The site on this metallophosphoesterase from Saccharicrinis aurantiacus posed a problem of mixed chemistry. Leucines, isoleucines and tyrosines lay among charged side chains and polar loops, so a binder had to cover greasy surface without stranding the polar groups it took out of water. All structures and binding effects described here were computed, not measured.

Target sequence: MLIQYCSDIHLEFVQNRLFLDKNPIKPIGEILVLAGDITYWGKKHFKYSFFDYISEHFKAVYYVPGNHEFYSGKDLRLLDNEVYEPIRDNVFLVNNKVVTLDDVGLFFSTLWSEIPISKSLIVESNINDFHKIKYRSKKLNTNIFNALHKVSLQFLSSAITSSKMNKKVILVTMYQVYYAILISTKIQILVRHLYLNSFH

Starting minibinder, 82 residues: SEDKKEALKAVKDIIKEFKGYPEVLKDLNKLLKELEKAIKTDSADKLKQTVKNAMKIYDKYRQTGQGQKILPLLLIVMLAAN

Predicted complex (target, then binder):
Amino acid sequence: MLIQYCSDIHLEFVQNRLFLDKNPIKPIGEILVLAGDITYWGKKHFKYSFFDYISEHFKAVYYVPGNHEFYSGKDLRLLDNEVYEPIRDNVFLVNNKVVTLDDVGLFFSTLWSEIPISKSLIVESNINDFHKIKYRSKKLNTNIFNALHKVSLQFLSSAITSSKMNKKVILVTMYQVYYAILISTKIQILVRHLYLNSFH
Amino acid sequence: SEDKKEALKAVKDIIKEFKGYPEVLKDLNKLLKELEKAIKTDSADKLKQTVKNAMKIYDKYRQTGQGQKILPLLLIVMLAAN
Repeated sequence: MLIQYCSDIHLEFVQNRLFLDKNPIKPIGEILVLAGDITYWGKKHFKYSFFDYISEHFKAVYYVPGNHEFYSGKDLRLLDNEVYEPIRDNVFLVNNKVVTLDDVGLFFSTLWSEIPISKSLIVESNINDFHKIKYRSKKLNTNIFNALHKVSLQFLSSAITSSKMNKKVILVTMYQVYYAILISTKIQILVRHLYLNSFH
Repeated sequence: SEDKKEALKAVKDIIKEFKGYPEVLKDLNKLLKELEKAIKTDSADKLKQTVKNAMKIYDKYRQTGQGQKILPLLLIVMLAAN
């Protein structure tokens, strides 16, 4: 099974949607993973033609939300529980979820990251997440951010150690690099790096 | 199995990155020996305990500059314990 992934395409900007219309993602893998910063969370944003294209050209698509998905005002409380929400028949928004495909276990988590408490004031002042994102109608802070990281680790630990899988892959976002750990010669992970920033 | 051998190799490679951090190396080398023994004996209980011990090491260093470098090792140990 070949897994392809992308991130940071920011479809909330029309110029990025137009660029992808002219330069569509080449379907190399069977499974596509959207590893955060794809668009804002919301039904109107999930109607973009990009989601039709990936639904047609991949066997399945799994979309792990990142921080940017919450910038439109969706509350982080949506992550209090497992996320498994259909966007198309074969395109799913996922978090803290296990999916079994053939003999492969796919473990999805946003993961977040650890912010040292000694850096709380600097980080909360300088990082947009702490100005744009809410948890239970309150402004995001480093304590909440670190708590989400701990919940994600507890999910991964519990899910992986309590399941027997022939093959398994952890698929994460928000950790400073995308980690896809090769587990055997039968699982290949393609990194597709798309820069859809101020150049487009 | 071959997956567990790959996990051991990846853990050993990550441990090399802590040259100059003897306290971290001591903790991680102890964890590596536990992981090696758990894999050799094919013991699910020992693998689960190794994951718990890896989580404790991450907790010890998570507020330091070394925490983010330990996190990939923790994820690999979880995979080995499946």

The binder initially relied on its third and fourth helices. From helix 3, Met55 and Tyr58 lay against target Leu153, while Arg62 paired with target Glu114. From helix 4, Leu71 and Pro72 met target Tyr175, and Met78 covered target Leu156, Ser157 and Ile160. Each design was made from the best so far, called the parent sequence.

## Design 1: Glu6 to Lys, Leu74 to Ala

The prediction was that Glu6 to Lys with Leu74 to Ala, if tested, should come out behind the parent sequence. Position 6, in helix 1, only grazed the region around target Ile183 with either charge. In helix 4, alanine gave up the leucine's contact with target Leu153, and binder Met78 lost target Leu156. Looser packing along that target helix may have contributed, but the two substitutions could not be separated.

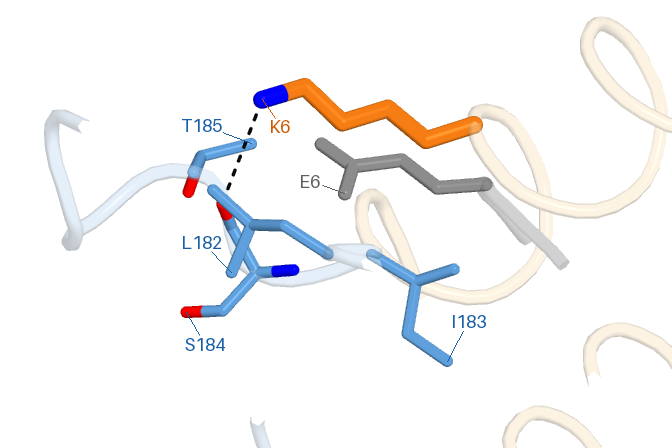
Glu6 to Lys near target Ile183 and Thr185, with the old side chain gray, the new one orange and target residues blue. The close-ups each come from a single predicted structure, whose polar contacts are dashed; the text follows the consensus of the predictions, so the two can differ.

## Design 2: Asp59 to Gly, Arg62 to Tyr

The computed outcome of Asp59 to Gly and Arg62 to Tyr was a greatly destabilized complex. No reliable binding arrangement emerged. Asp59 had made no lasting target contact, but glycine could have weakened helix 3, and tyrosine could not replace the salt bridge from Arg62 to target Glu114.

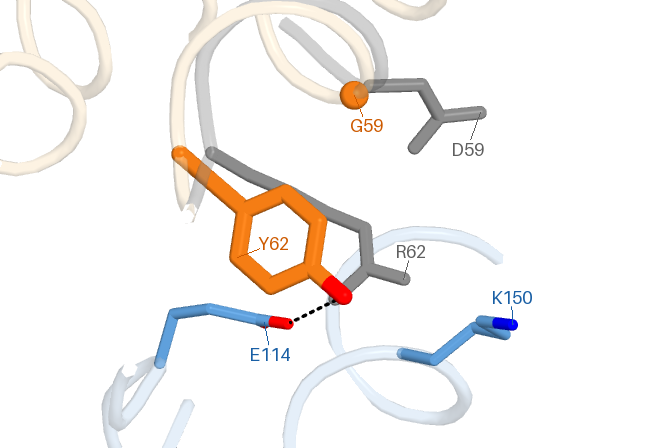
Arg62 to Tyr and Asp59 to Gly, with target Glu114 and Lys150.

## Design 3: Lys48 to Tyr, Pro72 to Arg

As a result of Lys48 to Tyr and Pro72 to Arg, much predicted affinity was lost. Lys48, in helix 3, had rested on target Thr161, and Pro72 on target Tyr175 and Tyr179. A long, charged arginine may have fitted poorly where compact proline had been, although the binder's placement was too uncertain to tell.

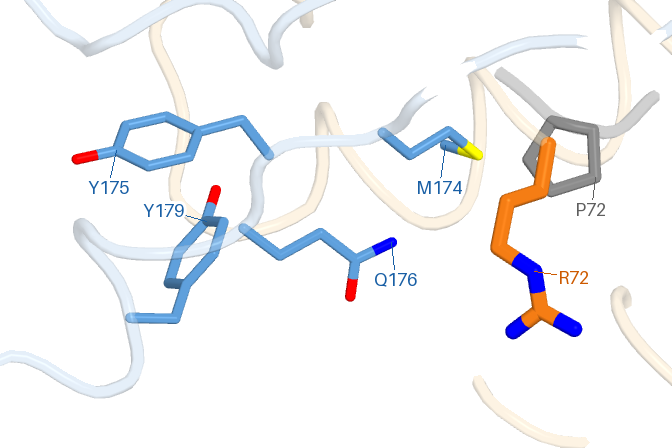
Pro72 to Arg, with target Tyr175 and Tyr179.

## Design 4: Leu79 to Ala, Asn82 to Arg

With Leu79 to Ala and Asn82 to Arg, modelled binding went down sharply. Leu79, in helix 4, had nestled against target Lys168, Ile170, Ile181 and Ile183, whereas alanine merely brushed the surface. At the binder's terminus, arginine exchanged a hydrogen bond to the backbone of target Met165 for one to that of Lys167. Lost hydrophobic burial seemed a plausible cost.

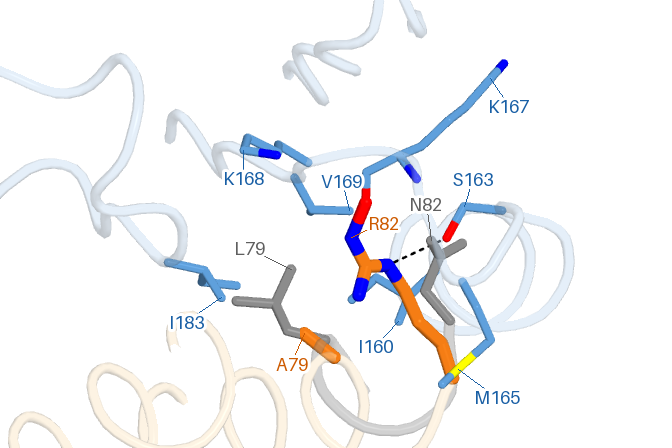
Asn82 to Arg and Leu79 to Ala, with target Met165, Lys167, Val169 and Ile183.

## Design 5: Asp3 to Trp, Ala10 to Glu, Tyr58 to Lys

Following Asp3 to Trp, Ala10 to Glu and Tyr58 to Lys, the target was predicted to be bound better than by the parent sequence. Lysine kept the tyrosine's hydrogen bond to target His149 and its packing against Leu153, and took over the salt bridge to target Glu114 from binder Arg62. In helix 1, Trp3 only skimmed the target and Glu10 made no steady contact. Lysine's hydrocarbon stem and charged tip plausibly suited this mixed patch, though its effect was not isolated. All three substitutions were carried forward.

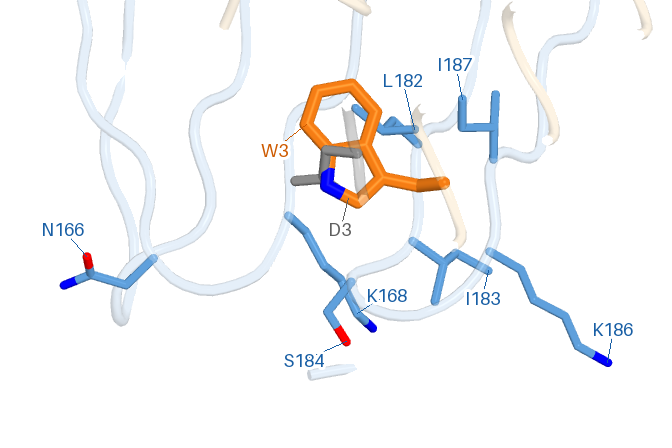
Asp3 to Trp, with target Ile183, Ser184 and Lys186.

## Design 6: Lys4 to Arg, Leu71 to Gly

Once Lys4 to Arg and Leu71 to Gly were in the sequence, expected affinity was far lower. Position 4, in helix 1, stayed off the interface. In the new parent, Leu71 had lain against target His149 and Tyr178; with glycine the binder sat differently, leaving that position faintly touching target Asp80 and Asn81. Glycine probably removed an anchor and made helix 4 more flexible.

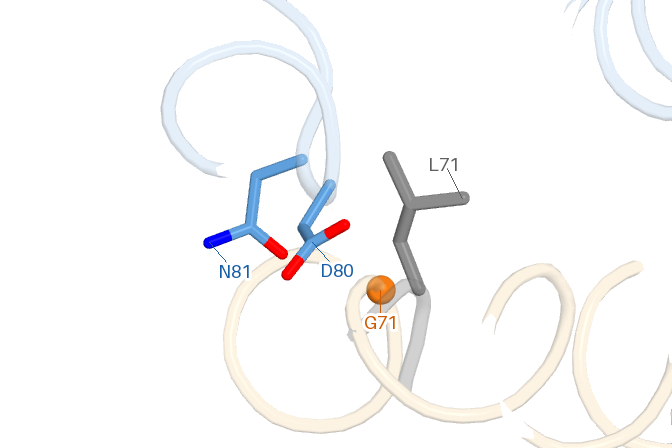
Leu71 to Gly near target Asp80 and Asn81, with the old binder superimposed on the new pose.

## Design 7: Gln68 to Asp, Pro72 to His

Gln68 to Asp with Pro72 to His was expected to trail the parent sequence if tested. In that parent, these helix 4 positions had little or no target contact. The binder shifted, Asp68 hydrogen-bonded to target Ser113 and met Gln176, and His72 grazed target Leu190 and Arg192. Binder Asn82 lost its hydrogen bond to the backbone of target Ser163, but these exchanges did not clearly explain the decline.

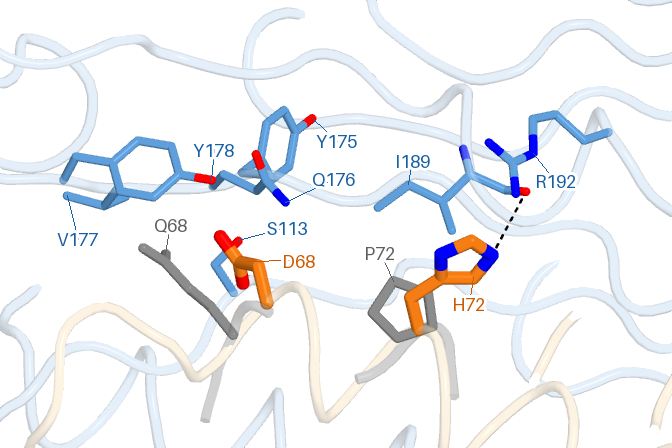
Gln68 to Asp and Pro72 to His near target Ser113, Gln176 and Arg192, with the old binder overlaid on the new pose.

## Design 8: Trp3 to Ser, Met78 to Leu, Leu79 to Ser

Together, Trp3 to Ser, Met78 to Leu and Leu79 to Ser severely destabilized the modelled complex. The binder could not be placed with confidence. Trp3 and Leu79 had made only light contacts in the parent, while Met78 had covered target Leu156, Ser157 and Ile160. Branched leucine may have fitted there less well than flexible methionine, and serine offered little to the nonpolar surface near position 79.

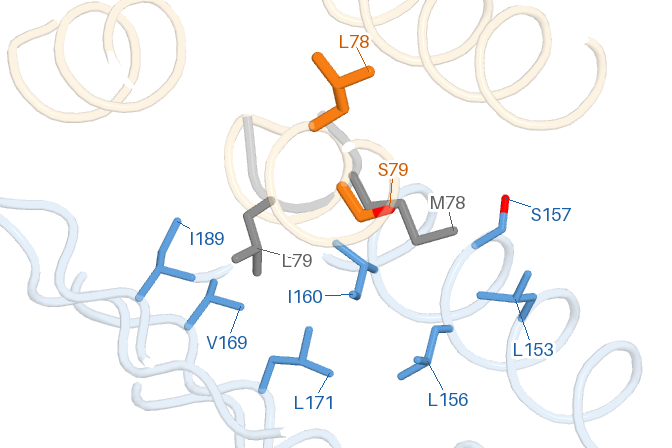
Leu79 to Ser and Met78 to Leu, laid onto the earlier design's pose, with target Leu156, Ile160 and Val169.

## Design 9: Trp3 to Glu, Asp59 to Asn, Gln68 to Gly

Trp3 to Glu, Asp59 to Asn and Gln68 to Gly resulted in a large loss of computed affinity. Glu3 settled against target Ile183 and Ser184, Asn59 remained out of steady contact, and the Gly68 backbone hydrogen-bonded to target Tyr175. The binder also moved, separating its Val51 from target Thr161, Met78 from target Leu156 and Asn82 from target Ser163. Those losses may have outweighed the local gains.

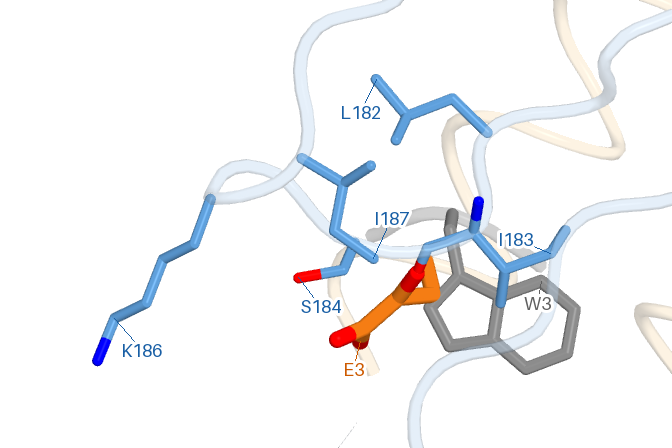
Trp3 to Glu, with target Ile183 and Ser184.

## Design 10: Trp3 to Glu, Met78 to Gln

For Trp3 to Glu with Met78 to Gln, predicted binding fell steeply, and no dependable pose was found. Glutamine is about as long as methionine, but its amide would be costly to bury against target Leu156 and Ile160. That was a reasonable explanation, although replacing the lightly engaged Trp3 could also have mattered.

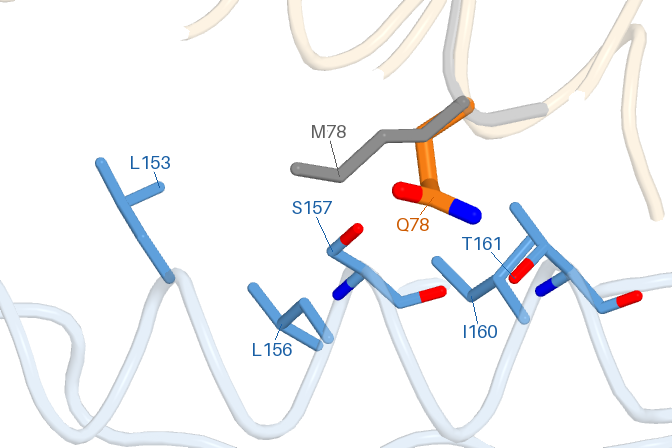
Met78 to Gln, placed on the earlier design's pose, with target Leu156, Ser157 and Ile160.

## Design 11: Leu74 to Val, Leu79 to Val

After Leu74 to Val and Leu79 to Val, the target was expected to be held more tightly than by the parent sequence. The binder shifted, and Val79 packed against target Val169 and Leu171, strand residues that leucine had only brushed. Val74 lost target Leu153, as Ala74 had, so that contact appeared dispensable. Shorter but still hydrophobic side chains may have let helix 4 seat better. Both valines were kept.

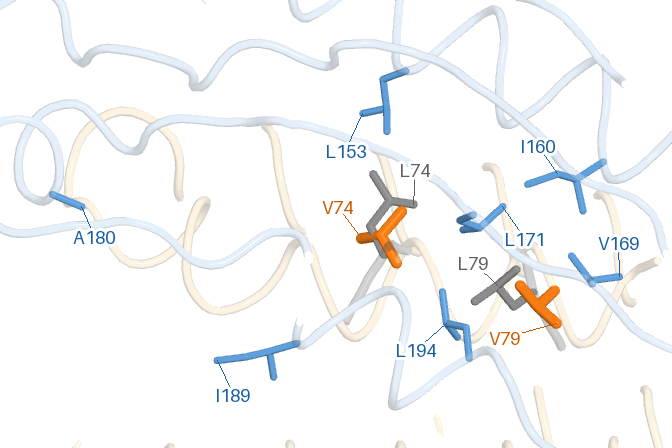
Leu79 to Val and Leu74 to Val, with target Leu153, Val169 and Leu171.

## Design 12: Ala7 to Leu, Gln68 to Asn

With Ala7 to Leu and Gln68 to Asn in place, modelled affinity was higher. Leu7 reached target Ile187, which alanine had not. Along the same helix, binder Trp3 met target Lys186 and binder Glu6 hydrogen-bonded to target Thr185. Asn68 preserved glutamine's hydrogen bond to the backbone of target Glu114 and now leaned on Val177. Fuller engagement of helix 1 may have helped, and both substitutions entered the parent sequence.

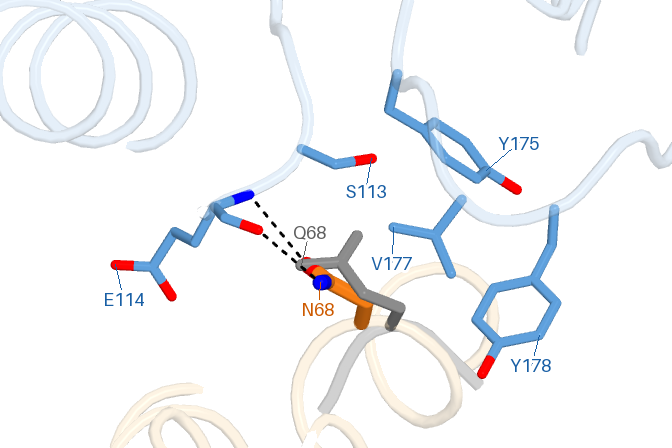
Gln68 to Asn, with target Glu114 and Val177.

## Design 13: Glu6 to Leu, Leu7 to Met, Asp59 to Glu

A test of Glu6 to Leu, Leu7 to Met and Asp59 to Glu was predicted to put them behind the parent sequence. Leu6 could not supply the hydrogen bonds to target Thr185, and Met7 lost target Ile187. Glu59, like aspartate, left a negative charge near target Glu114. A weaker hold by helix 1 was the likeliest reading.

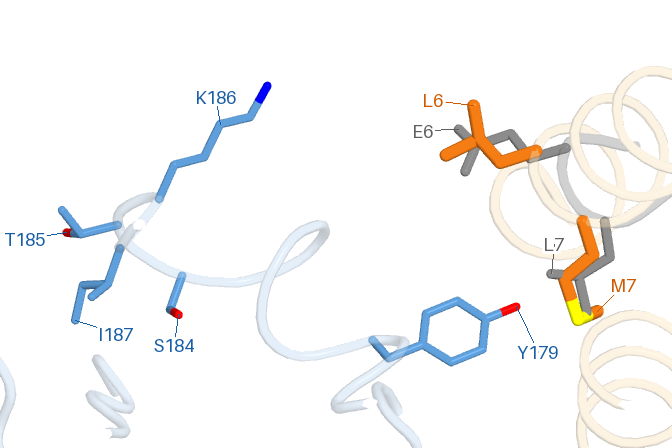
Glu6 to Leu and Leu7 to Met, with target Thr185 and Ile187.

## Design 14: Lys58 to His, Lys69 to Asn

The predicted outcome of Lys58 to His and Lys69 to Asn was a less stable complex. Histidine, shorter and mostly neutral, still touched target His149 and Leu153 but lacked the hydrogen bond to the former and the salt bridge to Glu114. In helix 4, Lys69 had lain against target Tyr178, whereas asparagine scarcely reached Tyr175. Either loss could have counted.

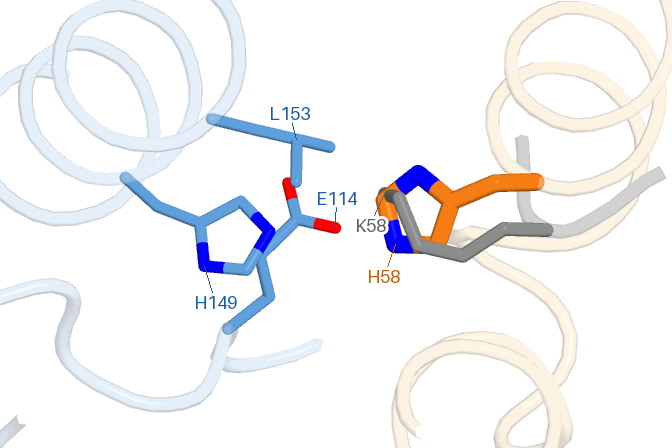
Lys58 to His, with target Glu114, His149 and Leu153.

## Design 15: Trp3 to Thr, Glu10 to Phe, Asn68 to Leu

As a result of Trp3 to Thr, Glu10 to Phe and Asn68 to Leu, a great deal of expected affinity was lost. Thr3 let go of target Lys186. Glu10 had by now rested on target Leu182, but phenylalanine only grazed Ile181. Leu68 found target Leu196 while forfeiting the hydrogen bond to Glu114. Binder Glu6 and Arg62 also lost their polar links to the target, suggesting disruption beyond the substituted positions.

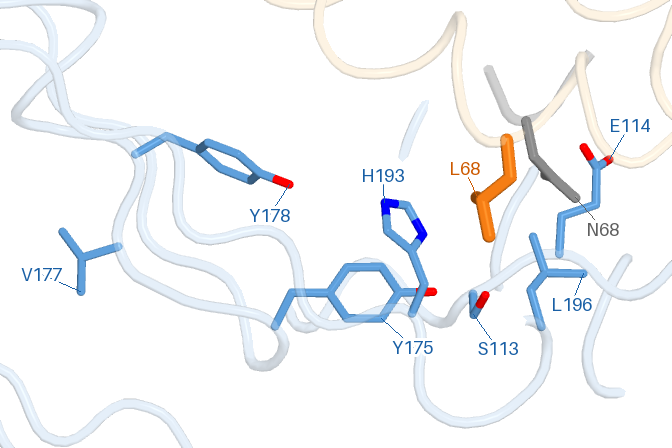
Asn68 to Leu, with target Glu114, Val177 and Leu196.

## The resulting binder

Design 12 was the best overall, with a confidently modelled interface and far better predicted binding than the start. It carried Trp3, Leu7, Glu10, Lys58, Asn68, Val74 and Val79.

Final sequence: SEWKKELLKEVKDIIKEFKGYPEVLKDLNKLLKELEKAIKTDSADKLKQTVKNAMKIKDKYRQTGQGNKILPLVLIVMVAAN

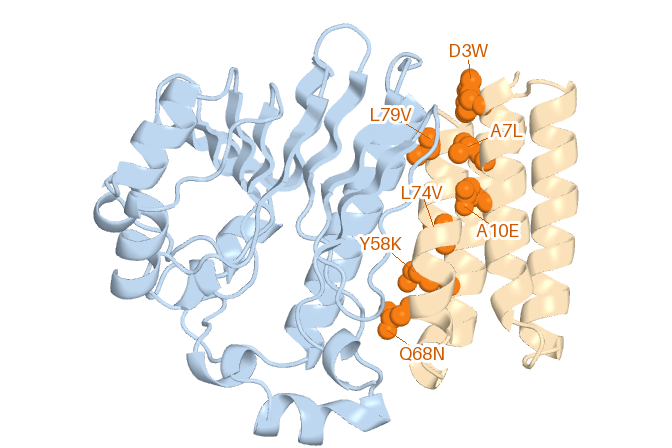
The final complex, with the target pale blue, the binder pale orange and side chains that differ from the start as orange spheres.

The predictions favored a hydrophobic face on binder helix 4: Leu71, Pro72 and Leu75 around target Tyr175, methionine at 78 against target Leu156 and Ile160, and a compact valine at 79 against target Val169. Around this they favored polar partners, with binder Lys58 and Arg62 pairing with target Glu114, Asn68 bonding to its backbone, and Asn82 bonding to target Asn166. On helix 1, the preferred combination set Trp3 against target Lys186, a hydrogen-bonding Glu6 at target Thr185 and Leu7 against target Ile187.

They disfavored designs with glycine in helices 3 or 4, bulky polar residues at binder position 72, leucine or glutamine at 78, or alanine or serine at 79. Because every design changed several residues, these remained inferences from combinations.